# Mutating a helical minibinder against FliS

The binder covered a mostly helical surface of FliS, a flagellar secretion chaperone from Burkholderiales, where leucines and valines lay among polar and charged side chains.

Target sequence: MFSSTGFSKANAYRQVGVHSGVEDASPHMLIQMLFDGLFQSLNAARGAIERGDIEEKGQLISRSVRILQEGLIMGLDMEKGGELAANLRLLYDYCVAQLTKANLHSDASLVEEVIGVLQPVAQGWKEIGSQVDTVARGD

Starting binder, 90 residues: MSEEEEEELKEELRELPREFARGFMEYMPEIHALLVAIRELKRRGDPEDEEELRELEEELEEKIKEAYEFFVEVTRRMARVIEKLEEAER

A model of the two together, with the target as the first chain:
């Protein structure tokens, strides 16, 4: 389902502000870092909207959209992931659309919607990593 | 579409990712256990284990297919909800 095809370590590092200590990250860890950066940015964007800080809101929503588009969507393997990858692409595209509306209207409830939709997906991704890492190290 | 119908769709979209996440808890432990068992038999290399190895590999393939079908079904429902929400905005 998820693949490194079309996915760049340099791009992932850039989107989440990675330092040298994470250059050895596994593909799974890189996706986890994308989700972590996304939620950090989304929560900050909600706060910026609530404070009326238009410049900060725009920057944080733009960062969130880039993580979705350049990290998570680009990381989908549409050939090997089949209908699952296609459906996840639609979900991520919906989230981008909602964030775009949230930015245009300064609507924190749309940011909250995106957080609510994506957080369980990210939790599920985290659970896969714990299982895969165990098998890979079982030698 | 009424506001009531839209809110129901939005609630469904919030709940379906939770069902997606629960699928990992349902399927991954068994897949992991099968992978560990298969790796151990291959490491031993005992010809007497060939039938058990084949059976475990078949079971693994079946479980992976079940997991994939579950995730496809959940995400298909998400896609249908999203489509309805987007059609209402046209």
């Amino acid at each position: 389902m998820f693949s490194s095809t079309g996915f760049s370590k340099a791009n992932a590092y850039r989107q989440v502000g990675v330092h040298s200590g994470v250059e050895d990250a596994s593909p799974h860890m890189l996706i986890q870092m994308l989700f972590d950066g996304l939620f950090q940015s989304l929560n900050a964007a909600r706060g910026a909207i609530e404070r009326g800080d238009i410049e900060e809101k725009g920057q944080l929503i733009s960062r969130s959209v880039r993580i979705l588009q350049e990290g998570l969507i680009m990381g989908l393997d549409m050939e090997k992931g089949g209908e699952l990858a296609a459906n996840l692409r639609l979900l991520y595209d919906y989230c981008v659309a909602q964030l775009t509306k949230a930015n245009l209207h300064s609507d924190a409830s749309l940011v909250e919607e995106v957080i609510g939709v994506l957080q369980p997906v990210a939790q599920g991704w985290k659970e896969i990593g714990s299982q895969v890492d165990t098998v890979a190290r079982g030698d | 579409m009424s506001e009531e119908e839209e809110e129901e769709l939005k609630e469904e979209l919030r709940e379906l990712p939770r069902e997606f996440a629960r699928g990992f808890m349902e399927y991954m432990p068994e897949i992991h256990a099968l992978l560990v068992a298969i790796r151990e038999l291959k490491r031993r290399g005992d010809p007497e284990d060939e039938e058990e190895l084949r059976e475990l590999e078949e079971e693994l393939e079946e479980k992976i297919k079940e997991a994939y079908e579950f995730f496809v079904e959940v995400t298909r429902r998400m896609a249908r909800v999203i489509e309805k929400l987007e059609e209402a905005e046209r």

All structures were predicted, and binding outcomes were computed from their interfaces rather than measured. Each step began from the best design so far and was compared with it. Mutated residues belong to the binder, and their contact partners to FliS.

## Step 1

Pro29→Thr/His32→Tyr replaced a proline that grazed target Gln131 and a histidine resting against Gln131 and Thr134. The pair was predicted to be deleterious. No reliable binding pose emerged, leaving the cause unclear.

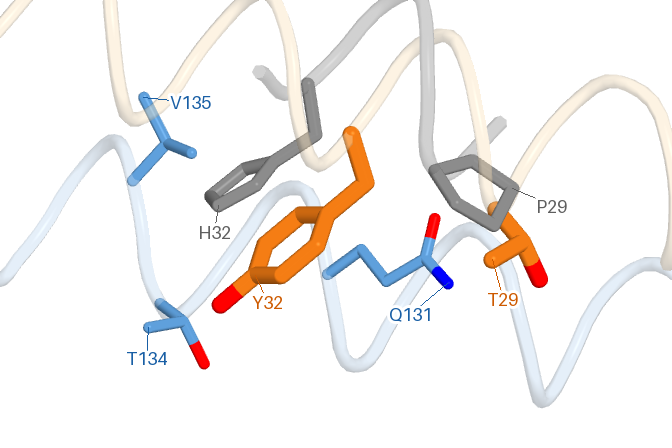
Pro29→Thr/His32→Tyr near Gln131, Thr134 and Val135, with old side chains gray, new ones orange and target residues blue. Here and below, any dashes link polar atoms that lie close in one sampled model; some don't hold up in repeat predictions, and the text doesn't count them.

## Step 2

Ala21→Thr/Arg76→His changed an alanine against target Pro120 and an arginine salt-bridged to Glu83. The prediction was strongly deleterious, with no dependable placement of the binder. Branched threonine may have crowded Pro120, though neither mutation was tested alone.

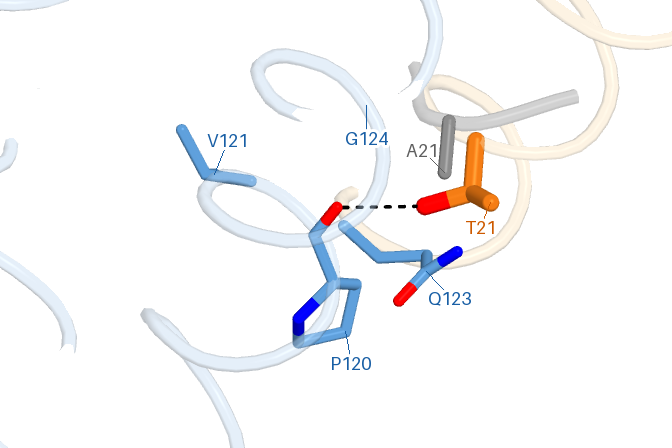
Ala21→Thr beside target Pro120, Val121 and Gly124.

## Step 3

Before Tyr68→Arg/Thr75→His, both residues touched target Leu84. The tyrosine hydrogen-bonded to the Gly81 backbone, while the threonine bonded to Asn87 and met Leu88. The change was predicted to be strongly deleterious. No convincing complex formed, perhaps because the replacements could not combine nonpolar packing with those bonds.

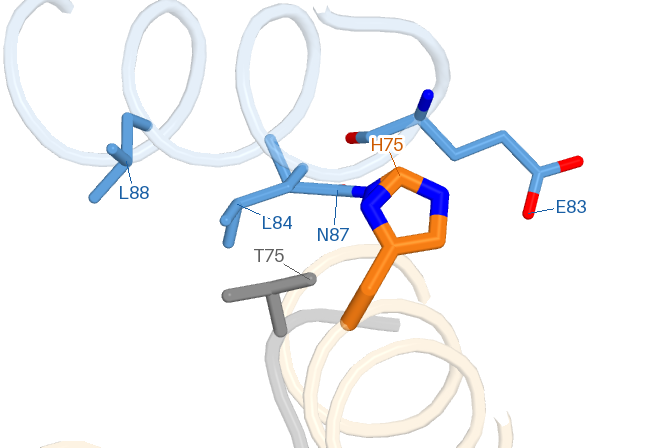
Thr75→His among target Leu84, Asn87 and Leu88.

## Step 4

Leu13→Val/Leu35→Ala shortened one leucine lying against target Tyr94 and Val117 and another against Val135. This was predicted to be highly deleterious. The pose became uncertain, possibly because less hydrophobic surface could be buried.

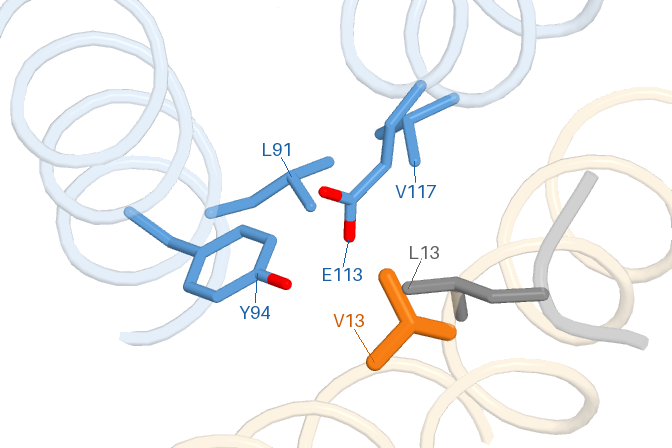
Leu13→Val near target Leu91, Tyr94 and Val117.

## Step 5

Arg76→His/Leu85→Tyr altered the salt-bridge partner of target Glu83 and a leucine touching Tyr94. A strongly deleterious prediction followed, without a trustworthy pose. His76, shared with step 2, was a suspect, but so was tyrosine's bulk. The starting binder remained the best design so far.

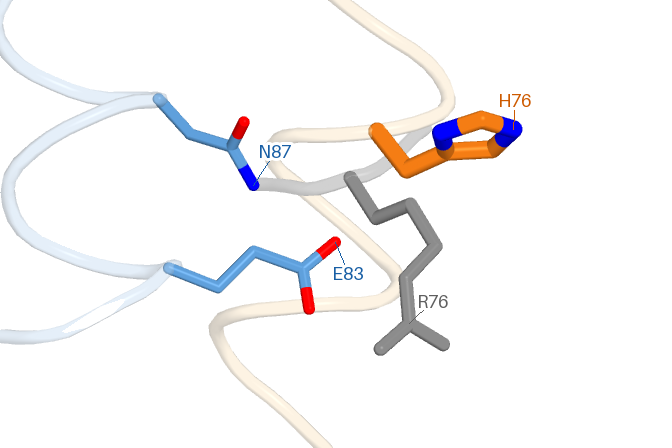
Arg76→His beside target Glu83 and Asn87.

## Step 6

Pro17→Ala/Met25→Val replaced a proline against target Val117 and Pro120 and a methionine against Glu127. Predicted to be beneficial, both were kept. Ala17 preserved the proline's contacts, Val25 had no steady partner, and binder Leu35 lost its packing against Val135. The gain may therefore have come from a more regular first helix, since alanine supplies the backbone hydrogen bond that proline cannot.

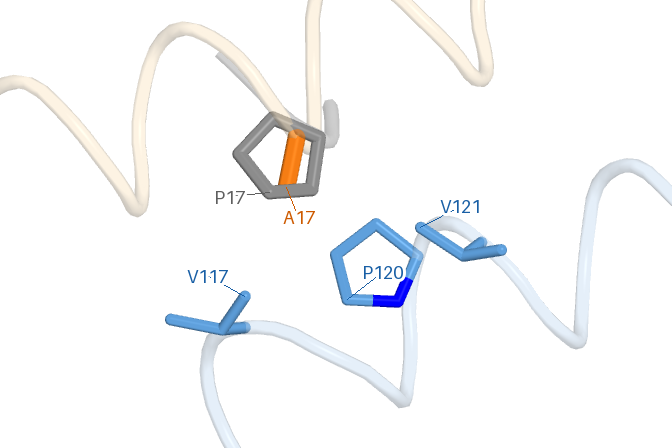
Pro17→Ala near target Val117 and Pro120.

## Step 7

In Tyr68→Trp/Ile82→Leu/Glu89→Arg, the tyrosine had touched target Leu84 and bonded to the Gly81 and Glu83 backbones, the isoleucine had met Leu91 and Tyr94, and the glutamate had paired with Lys101. The trio was predicted to be deleterious. Leu82 added Leu90, but Trp68 packed without the hydrogen bonds and Arg89 lost the salt bridge. These polar losses plausibly outweighed the extra packing.

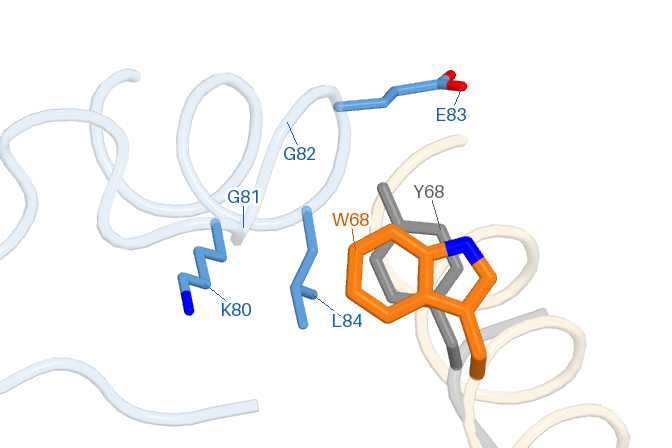
Tyr68→Trp beside target Gly81, Glu83 and Leu84.

## Step 8

Glu40→Arg/Ile64→Glu changed two residues with no lasting target contact. The prediction was beneficial, and both were carried forward. Arg40 formed a salt bridge with target Asp139, while Glu64 brushed Phe7 and Asn11. The pose shifted, bringing binder Phe20 and Phe24 onto target Val16, and binder Met28 onto Tyr13. Either charge pairing or repositioning could have helped.

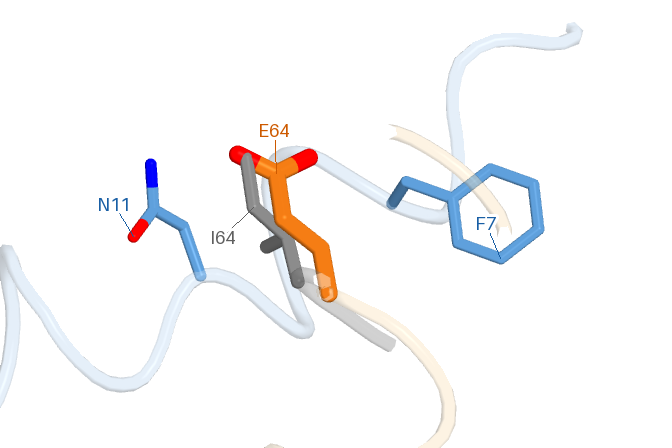
Ile64→Glu near target Phe7 and Asn11, with the old binder overlaid on the new pose.

## Step 9

Pro29→Leu/Val72→Tyr enlarged a proline against target Gln131 and a valine against Glu83 and Leu84. Together they were predicted to be strongly deleterious. The binder could not be placed reliably; tyrosine may have been too large for the valine's space.

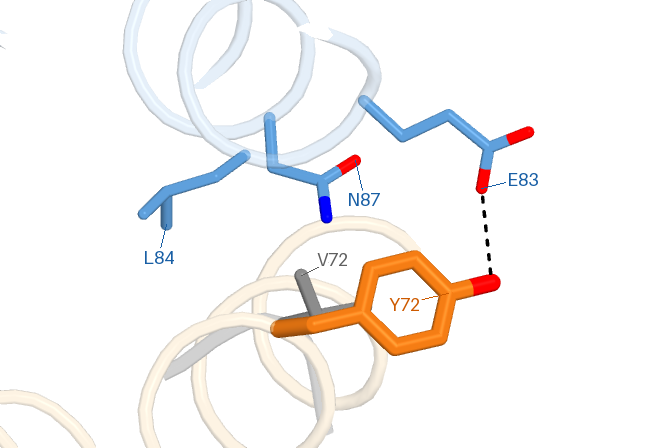
Val72→Tyr near target Glu83, Leu84 and Asn87.

## Step 10

Arg76→Gly/Ala79→Val replaced the arginine paired with target Glu83 and an alanine that scarcely reached Asn87 and Leu90. This step was predicted to be beneficial and was retained. Val79 settled against Asn87 and Leu90, while Gly76 only skimmed Asn87. The pose shifted again, bringing binder Met78 onto Leu91 and shedding the Val16 and Tyr13 contacts. Valine's fuller packing may have made the salt bridge dispensable.

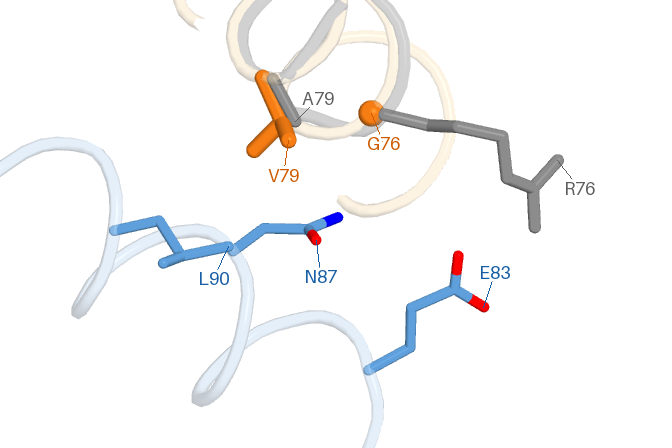
Arg76→Gly/Ala79→Val beside target Glu83, Asn87 and Leu90.

## Step 11

Pro29→Thr/His32→Tyr/Phe71→Leu changed residues then touching target Gln131, Val135 and Leu84, respectively. With a beneficial prediction, this became the best design so far. Thr29 hydrogen-bonded to Gln131, Tyr32 spread across Ile128, Gln131, Val132 and Val135, and Leu71 kept Leu84. Binder Val25 gained Gly124 and Glu127, while binder Met78 left Leu91.

Broader coverage of the target's last helix probably helped. The first two mutations had been deleterious in step 1, so their value apparently depended on Leu71 or on the changes kept since.

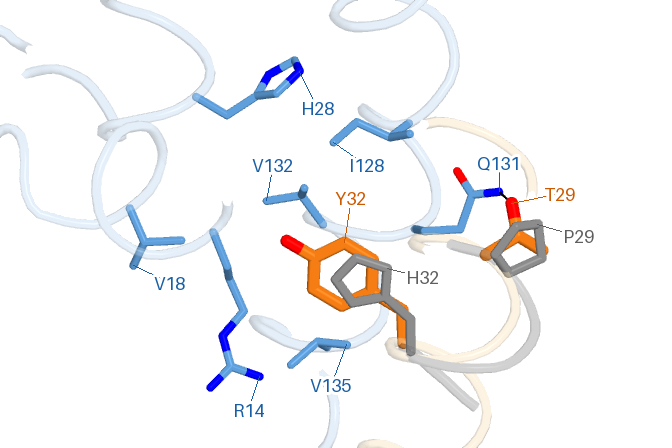
Pro29→Thr/His32→Tyr near target Ile128, Gln131, Val132 and Val135.

## Step 12

Leu60→Trp/Thr75→Trp/Val79→Gln replaced a leucine without a steady partner, a threonine touching target Leu84 and bonded to Asn87, and a valine against Asn87 and Leu90. The predicted effect was strongly deleterious, with no credible pose. As in step 3, a ring at position 75 may not have fitted.

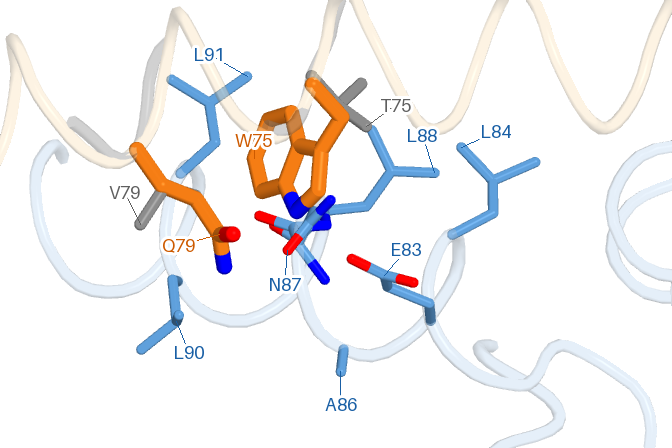
Thr75→Trp/Val79→Gln overlaid on the earlier pose, near target Leu84, Asn87 and Leu90.

## Step 13

Ala17→Gln/Phe24→Leu altered an alanine against target Val117 and Pro120 and a ring covering Gly124, Trp125 and Ile128. It was predicted to be highly deleterious. Gln17 kept both partners, but Leu24 hardly reached its three, and binder Thr29 lost its bond to Gln131. Leucine probably could not fill the space over the glycine.

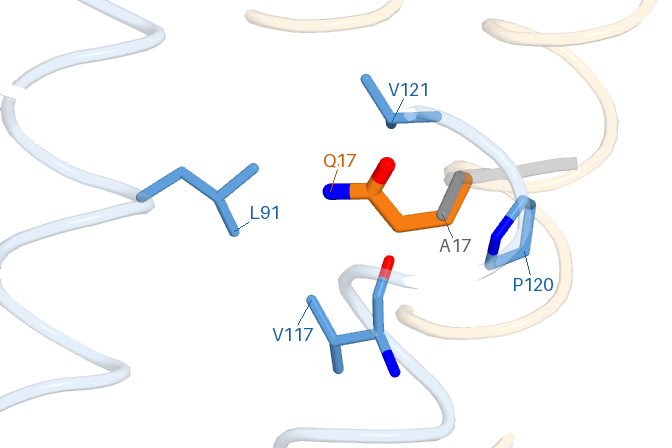
Ala17→Gln beside target Val117, Pro120 and Val121.

## Step 14

Phe20→Leu/Glu62→Tyr exchanged a ring against target Val121 and a glutamate with no stable contact. The prediction was neutral, and neither was kept. Leu20 only grazed Val121, and Tyr62 found no partner. Binder Met78 regained Leu91 while binder Leu85 lost Tyr94, so gains and losses may have cancelled.

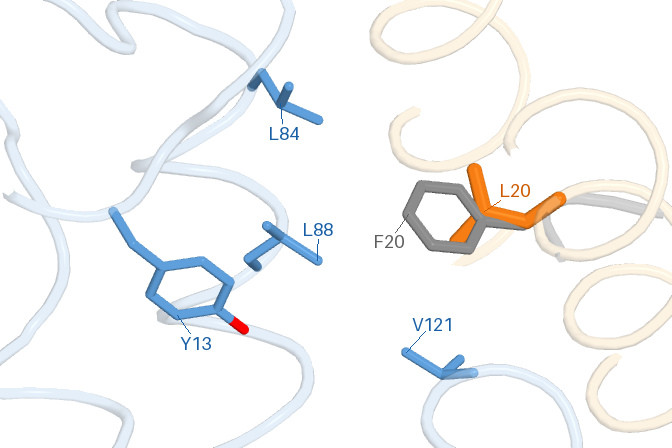
Phe20→Leu near target Leu84, Leu88 and Val121.

## Step 15

Leu35→Gln/Leu71→Ile/Leu85→Pro replaced leucines that, respectively, brushed target Val135 and rested on Leu84 and Tyr94. The combination was predicted to be strongly deleterious. No reliable complex resulted; proline may have disrupted the second helix, although its effect was not isolated.

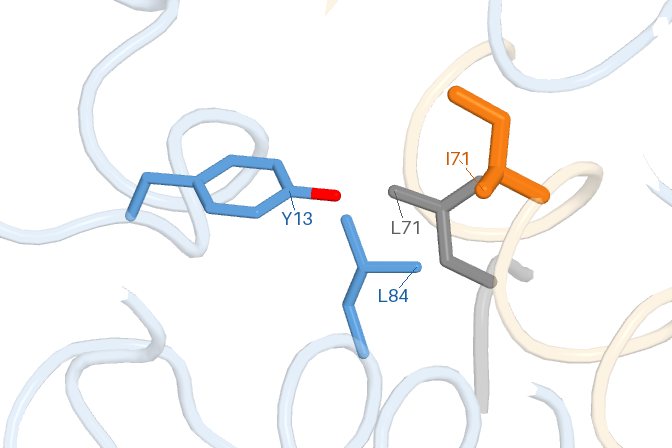
Leu71→Ile beside target Tyr13 and Leu84.

## Step 16

Val36→Pro/Leu85→Val changed residues lying against target Val135 and Tyr94, respectively. Predicted to be neutral, the pair was not adopted. Val85 held Tyr94, and Pro36 touched Val135 only lightly, with binder Leu35 packing there instead, perhaps in compensation.

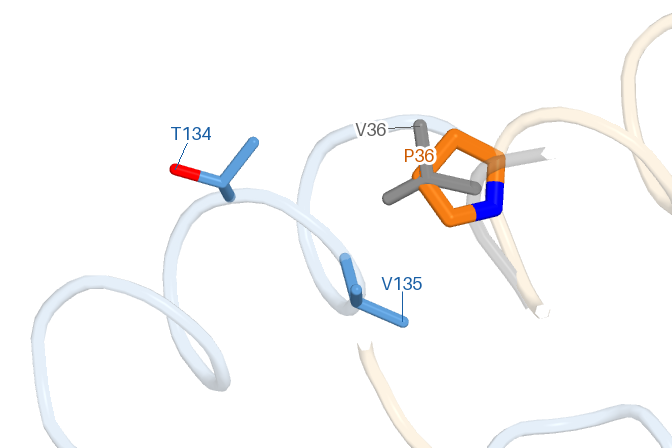
Val36→Pro near target Thr134 and Val135.

## What FliS wants from a binder

The best design overall came from step 11 and carried the mutations of steps 6, 8, 10 and 11. Its predicted binding was far better than the starting binder's, with a confidently modelled interface.

Final sequence: MSEEEEEELKEELRELAREFARGFVEYMTEIYALLVAIRRLKRRGDPEDEEELRELEEELEEKEKEAYEFLVEVTGRMVRVIEKLEEAER

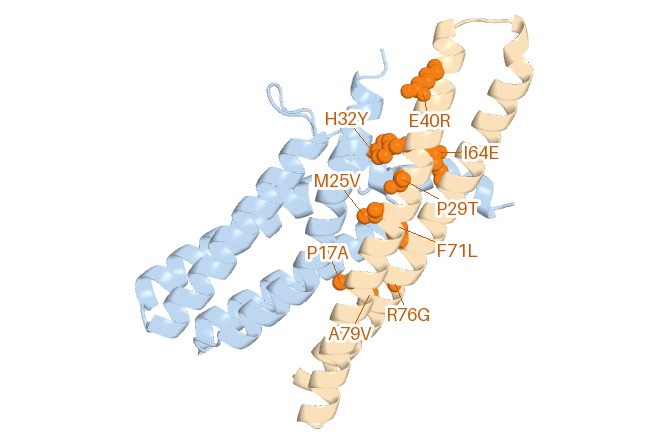
The final complex, with FliS pale blue, the binder pale orange and side chains differing from the start as orange spheres.

On the binder's first helix, the predictions favored Leu13 against target Tyr94 and Val117, small Ala17 and Ala21 against Pro120, and aromatic Phe24 and Tyr32 along the stretch from Gly124 to Val135. Binder Thr29 added a hydrogen bond to Gln131, although it and Tyr32 were favored only alongside other mutations.

On the second helix, they favored Tyr68 bonding to the target backbone, compact Val72, Thr75 and Val79 along target Leu84, Asn87 and Leu90, and aliphatic Ile82 and Leu85 against Tyr94. Binder Lys10 and Glu89 supplied complementary charges for target Glu113 and Lys101.

The predictions disfavored variants with rings at binder positions 72 or 75, smaller side chains at 13 or 24, histidine at 76, proline at 85 or reversed charge at 89. Because mutations always came in groups, each of these preferences remained an inference.